User: The target is a DUF1059 domain-containing protein: MKTMTCKQLGGACGLAFHANTFDEMAELSKNHGMEMFQKKDPDHLKAMKEMQQLMQSPEKMKKWFDDKQREFDALPDNK
The starting antibody Fv, numbered sequentially along its heavy (HC) and light (LC) chains, is: VH: QVQLQESGPGLVKPSETLSLTCTVSGFIGEWMYEHWVRQAPGKGLEWLGVIFTSGNTHYNTPFTSRLTISVDTSKNQFSLKLSSVTAADTAVYYCARSFFFVIEHWGQGTLVTVSS VL: EIVLTQSPDFQSVTPKEKVTITCRASQSVRYRLHWYQQKPDQSPKLLIKHQNRLQSGIPSRFSGSGSGTDFTLTINSLEAEDAATYYCQQHDFVPLTFGQGTKLEIK

Predicted complex (target, then binder):
């Protein structure tokens, strides 16, 4: 099981996510983002807009996802 | 909680422009992208293109000269225009939303018939 | 462009049987392969994402396997409500592409 934070995944806060695969990790980050959007949290709304500007094409989004997958794969397991 | 609804004319004459609007309710966030997909009667699914909230688009190759997808973020709407239609463009048109290009939410679809 | 080829195109099946549908990609799509169910006159519904991740609310009789170029959707103990057309879809390459579909009917 590995740990990444909301901020490491393009969000605005230090909330930690724990998952065994990167696909699980991305799902946890998506659910947190949905919650922050519903609450209209200004920091997360700003982070979402910034990520959208970085993700200008399917190729850039695929590269971001693949880079984060590699980052996840290189992380140590929690004890 | 995400809902998508297609709207527009169900009948379009050959050589004219097919025009559809998708109204989205619910969550709009990062890594979520808006797509149009169509399905000719009795046929499979055909991806048309994607738009980001920034307005950047990517179209499937056969449609690059005829297809325009646009977004109006103030109305939570995105639209499809397909120019110079023929009978081959008769299909059910779906708007859809993806998370990292996994299409998770589909509209109900709207049949557009191209006929004289 | 990645071509996804499903097999079979059509299958008439008996309830309670195990059903297997295959999807073959023209190039490796790694684990970026998803399965959709479309019942008559309905929109497609996501069943499985990333080759084997069952979507919330989908019955456990559905499962996915495979990687690279060869993928399988399995229905253990088919139910009558599973009569539908099934599509695989890849997103490892743009344009996004779908398989041609596999129609299941009840005998």
């Amino acid at each position: 099981m590995k740990t990444m934070t909301c901020k490491q995944l393009g969000g605005a806060c230090g909330l930690a996510f724990h998952a065994n695969t990167f696909d699980e990790m991305a799902e946890l980050s998506k659910n947190h983002g949905m919650e922050m959007f519903q609450k209209k949290d200004p920091d997360h709304l700003k982070a979402m807009k910034e990520m959208q500007q970085l993700m200008q094409s399917p190729e850039k989004m695929k590269k971001w996802f693949d880079d984060k997958q590699r980052e996840f794969d290189a992380l140590p397991d929690n004890k | 909680q995400v809902q998508l609804q297609e709207s527009g004319p169900g009948l379009v004459k050959p050589s004219e422009t097919l025009s559809l609007t998708c109204t989205v309710s619910g969550f709009i966030g990062e890594w979520m992208y808006e797509h149009w997909v169509r399905q000719a009667p009795g046929k499979g699914l055909e991806w048309l293109g994607v738009i980001f909230t920034s307005g950047n688009t990517h179209y499937n190759t056969p449609f690059t000269s005829r297809l325009t997808i646009s977004v109006d973020t103030s109305k939570n709407q995105f639209s499809l225009k397909l120019s110079s239609v023929t009978a081959a463009d008769t299909a059910v048109y779906y708007c859809a939303r993806s998370f990292f290009f996994v299409i998770e939410h589909w509209g109900q679809g709207t049949l557009v018939t191209v006929s004289s | 462009e990645i071509v996804l080829t499903q097999s079979p195109d059509f299958q008439s099946v008996t309830p309670k049987e195990k059903v297997t549908i295959t999807c073959r990609a023209s190039q490796s799509v790694r684990y970026r392969l998803h399965w959709y169910q479309q019942k008559p006159d309905q929109s497609p519904k996501l069943l499985i994402k990333h080759q084997n991740r069952l979507q919330s609310g989908i019955p456990s009789r559905f499962s996915g396997s495979g990687s690279g170029t060869d993928f399988t959707l399995t229905i253990n103990s088919l139910e009558a409500e599973d009569a539908a057309t099934y599509y695989c879809q890849q997103h490892d390459f743009v344009p996004l592409t779908f398989g041609q579909g596999t129609k299941l009917e009840i005998k």

Advisor: All structures and binding changes here are computed predictions, not measurements.

User: What's the likely effect of HC E30F/W31L?

Advisor: Likely a gain in binding, so both swaps stay. HC F30 meets the target's M48 and M51 as the glutamate does, and plausibly suits these oily side chains better. HC L31 keeps target M51 and M55, trading L9 and W64 for Q52.

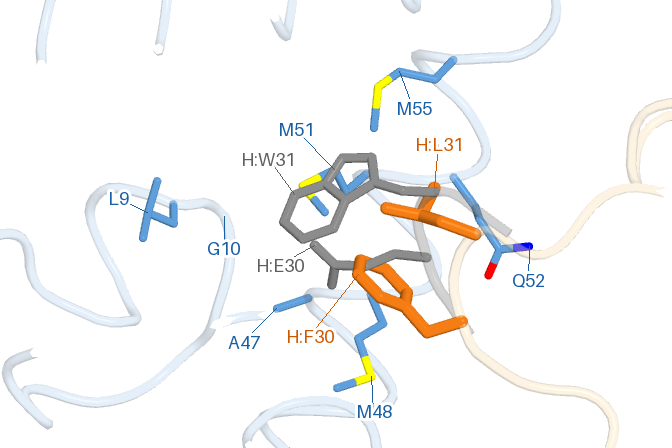
HC E30F/W31L near target M48, M51 and M55, with old side chains gray, new ones orange and target residues blue. Dashes in these pictures mark polar contacts in a single prediction; some don't hold up in repeat predictions, and the text doesn't count them.

User: Tell me whether HC H58Y/F99W affects binding.

Advisor: It seems to: predicted binding improves, and both swaps carry forward. HC Y58 keeps the histidine's contacts with target S57 and P58. HC W99 touches target A26 as well as K30, perhaps because its ring system is broader.

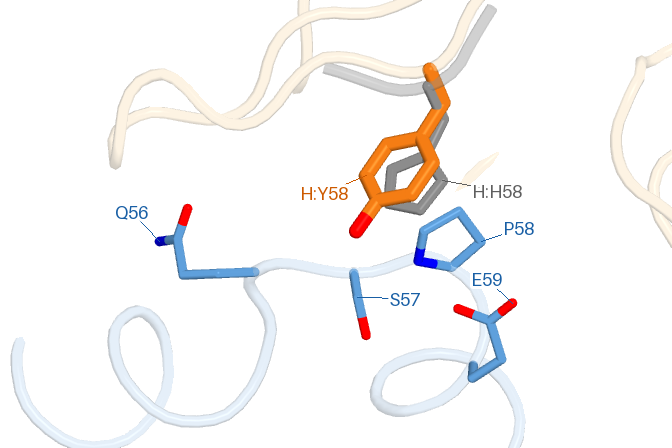
HC H58Y beside target S57 and P58.

User: Is HC F27L/F52I likely to hurt the interaction?

Advisor: Yes, it likely hurts badly, so the mutant is dropped. HC L27 keeps target F37 but loses M34. HC F52 spans target M55 through P58 plus M61, whereas isoleucine reaches only Q56. The smaller side chains seem to cover too little surface.

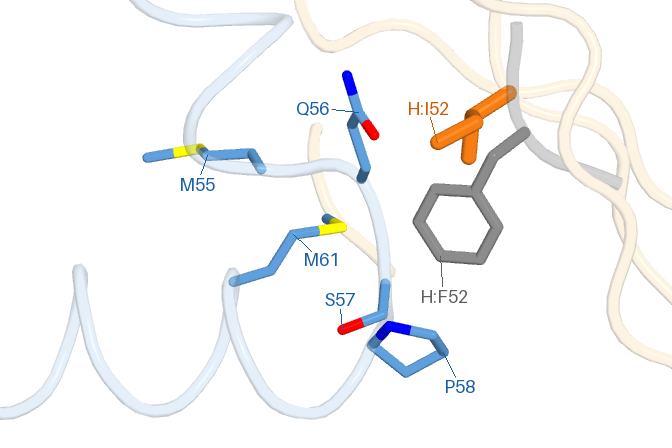
HC F52I near target Q56, P58 and M61.

User: What would you anticipate from HC M32L/S54G?

Advisor: Essentially no predicted change, so neither swap is kept. HC L32 still touches target M34. Glycine gives up the serine's hydrogen bonds to target Q56, possibly offset by a new one from HC Y58 to that residue's backbone.

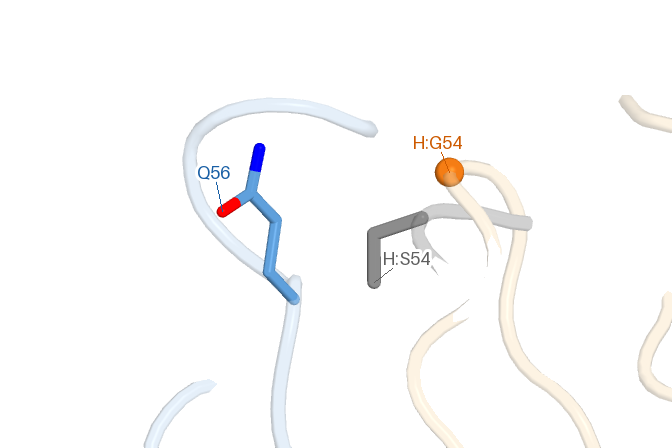
HC S54G beside target Q56.

User: Does binding survive HC F27Y/LC D92Y intact?

Advisor: Yes, in the model, though with no gain to keep. HC Y27 preserves contact with target M34 and F37. LC Y92 rests against target K62 without the aspartate's salt bridge or backbone hydrogen bond.

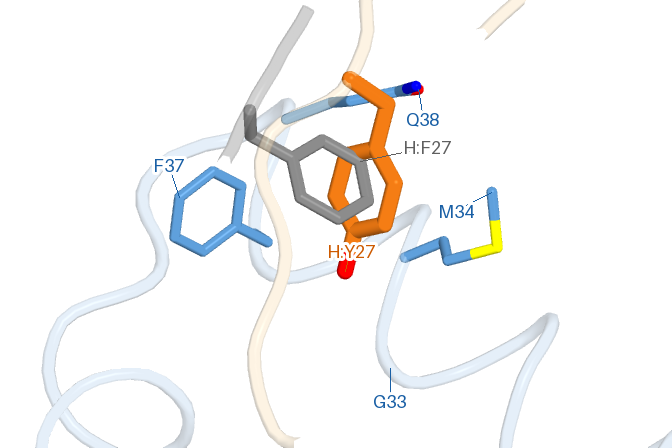
HC F27Y near target M34 and F37, with the old binder overlaid on the new pose.

User: What's the likely effect of HC G29S/T53Q?

Advisor: Likely no real change, and the best design so far stands. HC S29 reaches target F37, while HC Q53 reproduces the threonine's contacts with target Q52 and Q56.

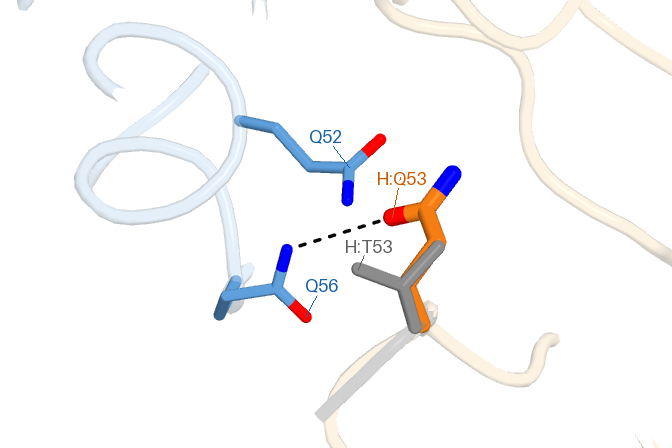
HC T53Q beside target Q52 and Q56.

User: Tell me whether HC T53Q/F101L affects binding.

Advisor: It isn't predicted to, so the mutant is set aside. Here HC Q53 loses the hydrogen bonds to target Q56. HC L101 covers target P58 and M61 as phenylalanine does, suggesting that a ring is optional there.

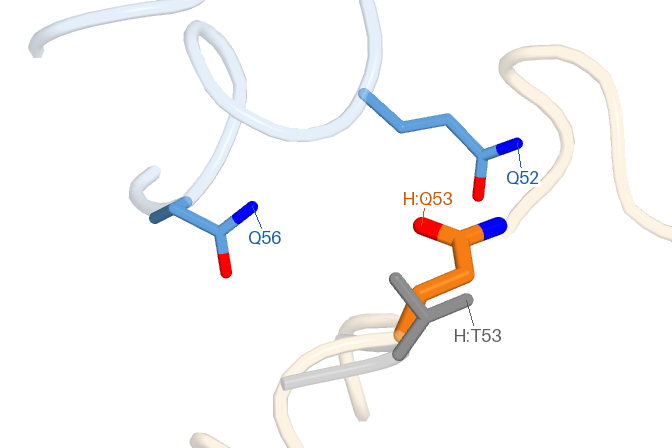
HC T53Q with target Q52 and Q56.

User: Is HC F100L/LC D92E likely to hurt?

Advisor: No, it is predicted to help, and both swaps stay. HC L100 keeps target W64 and F65 while releasing M55 and M61. LC E92 preserves the salt bridge to target K62, and LC Y31 gains a hydrogen bond to target D66. The loops may settle better, but neither swap can be credited alone.

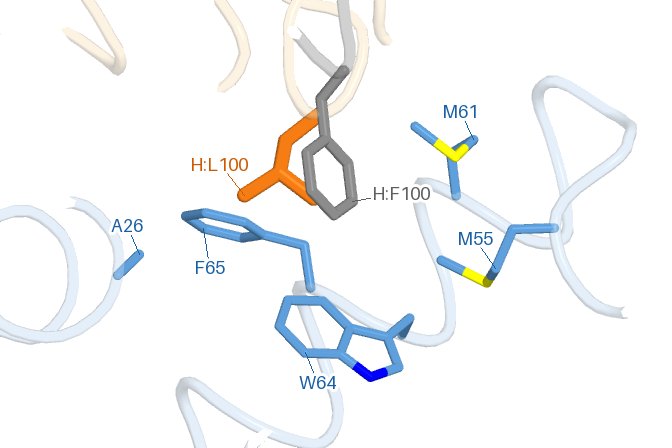
HC F100L near target M61, W64 and F65.

User: What would you anticipate from HC F30Y/L100Y?

Advisor: A steep predicted decline, so both are discarded. HC Y30 loses target M51, and HC Y100 loses target W64. Polar hydroxyls may fit poorly against these hydrophobic patches.

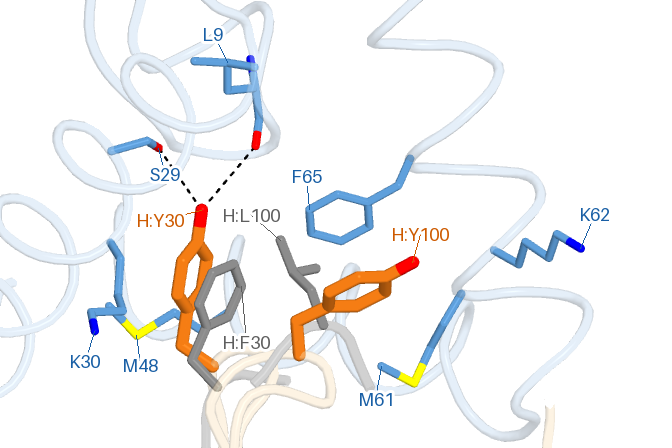
HC F30Y/L100Y near target M48 and F65.

User: Does binding survive HC F52H/W99D intact?

Advisor: No, modelled binding weakens sharply, and the mutant is dropped. HC H52 hydrogen-bonds to the target's Q56 backbone but leaves S57 and P58. HC D99 forms a salt bridge with target K30 but loses A26, and the pose shifts. The new polar bonds apparently cannot replace the lost packing.

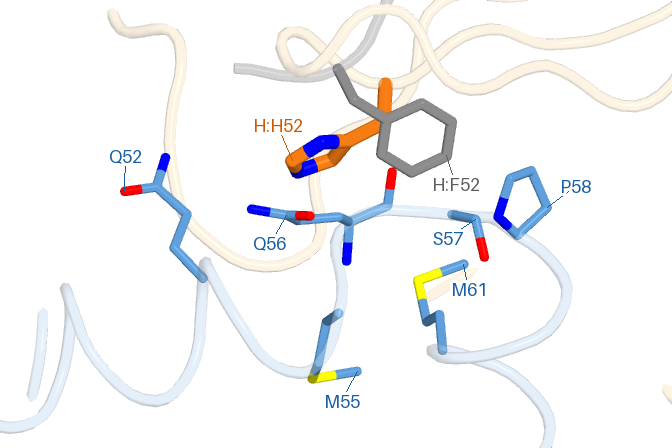
HC F52H near target Q56, S57 and P58.

User: What's the likely effect of HC E104L/LC R53M?

Advisor: Likely a large loss, so neither stays. Salt bridges from HC E104 to target K30 and from LC R53 to target D23 disappear. The leucine finds no lasting partner, and the methionine's packing against target D23, E24 and E27 seems a poor substitute for paired charges.

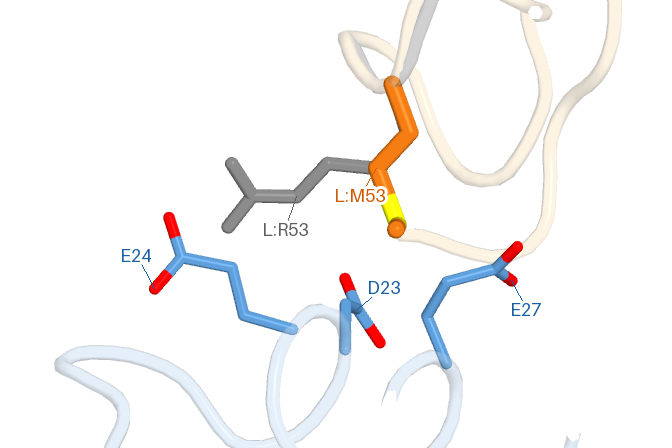
LC R53M near target D23, E24 and E27, with the old binder overlaid on the new pose.

User: Tell me whether HC Y33Q/F101L affects binding.

Advisor: It seems to: predicted binding improves, making this the best design so far. HC Q33 keeps target M61 but loses Q52 and a hydrogen bond to the M55 backbone. HC L101 retains target P58 and M61. The gain may be indirect, as HC F27 now reaches target Q38 and HC F30 reaches target K30 and G33.

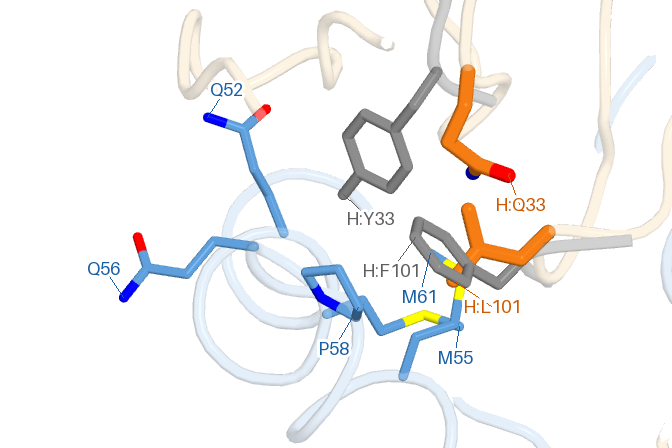
HC Y33Q/F101L near target M55, P58 and M61.

User: Is HC G29D/LC R32Y likely to hurt?

Advisor: No, the modelled interaction stays about the same, and neither is adopted. HC D29 only grazes target F37. LC Y32 exchanges a salt bridge to target D66 for a hydrogen bond and adds contact with F65, perhaps an even trade.

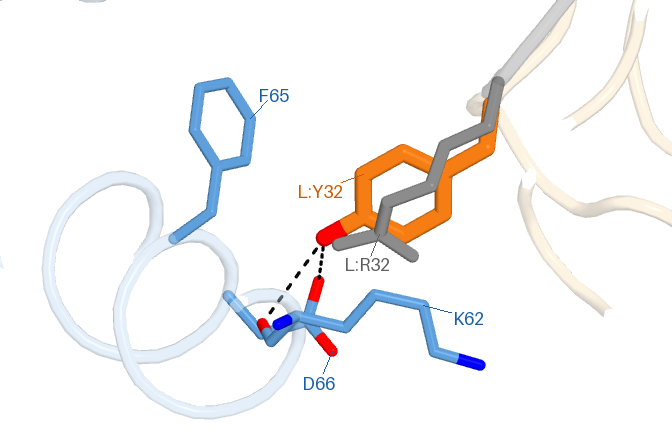
LC R32Y beside target K62, F65 and D66.

User: What would you anticipate from HC G29A/LC E92F?

Advisor: A predicted decline, so the mutant is rejected. The swapped residues' contacts don't explain it: HC A29 still brushes target F37, and LC F92 keeps its backbone hydrogen bond to target K62. Elsewhere, HC F30 loses target K30, G33 and M34, which may contribute.

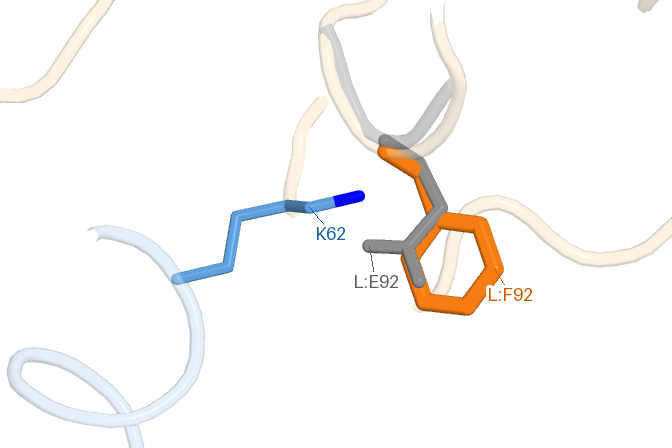
LC E92F beside target K62.

User: Does binding survive HC F30A/LC H50R intact?

Advisor: Yes, it is predicted to stay about level, so the best design so far stands. HC A30 loses most of the ring's contacts, keeping only target F37. LC R50 turns a hydrogen bond with target D23 into a salt bridge, which may compensate.

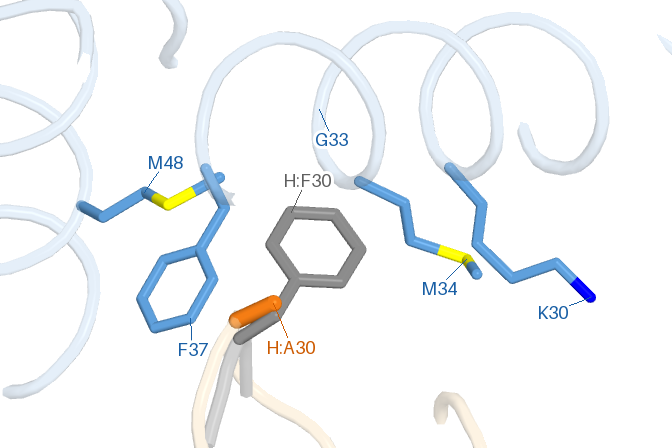
HC F30A near target M34, F37 and M48.

User: Which design is best overall?

Advisor: The one carrying HC E30F/W31L/Y33Q/H58Y/F99W/F100L/F101L and LC D92E, predicted to bind far better than the start: VH: QVQLQESGPGLVKPSETLSLTCTVSGFIGFLMQEHWVRQAPGKGLEWLGVIFTSGNTYYNTPFTSRLTISVDTSKNQFSLKLSSVTAADTAVYYCARSWLLVIEHWGQGTLVTVSS VL: EIVLTQSPDFQSVTPKEKVTITCRASQSVRYRLHWYQQKPDQSPKLLIKHQNRLQSGIPSRFSGSGSGTDFTLTINSLEAEDAATYYCQQHEFVPLTFGQGTKLEIK

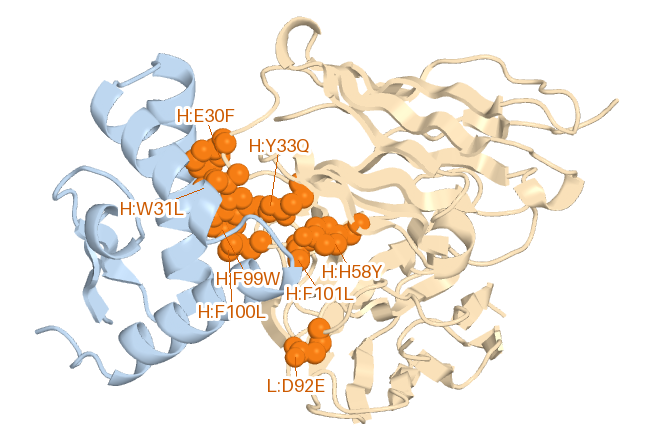
The final complex, with the target pale blue, the binder pale orange and changed side chains as orange spheres.

User: What does this target want from a binder?

Advisor: The predictions favor hydrophobic packing flanked by paired charges. Aromatic HC F27 and F30 cover target M34 and F37, HC F52 and Y58 cover the target loop around P58, and HC W99 meets target A26 and K30. Leucine suffices at HC 31, 100 and 101, and glutamine at HC 33. HC E104 pairs with target K30, LC R53 with target D23, and LC R30 and R32 with target D66.

They disfavor shrinking HC 27 and 52, tyrosines at HC 30 and 100, polar replacements at HC 52 and 99, and removing the charges at HC 104 and LC 53. Each warning rests on a pair of swaps, so neither member carries the blame for certain.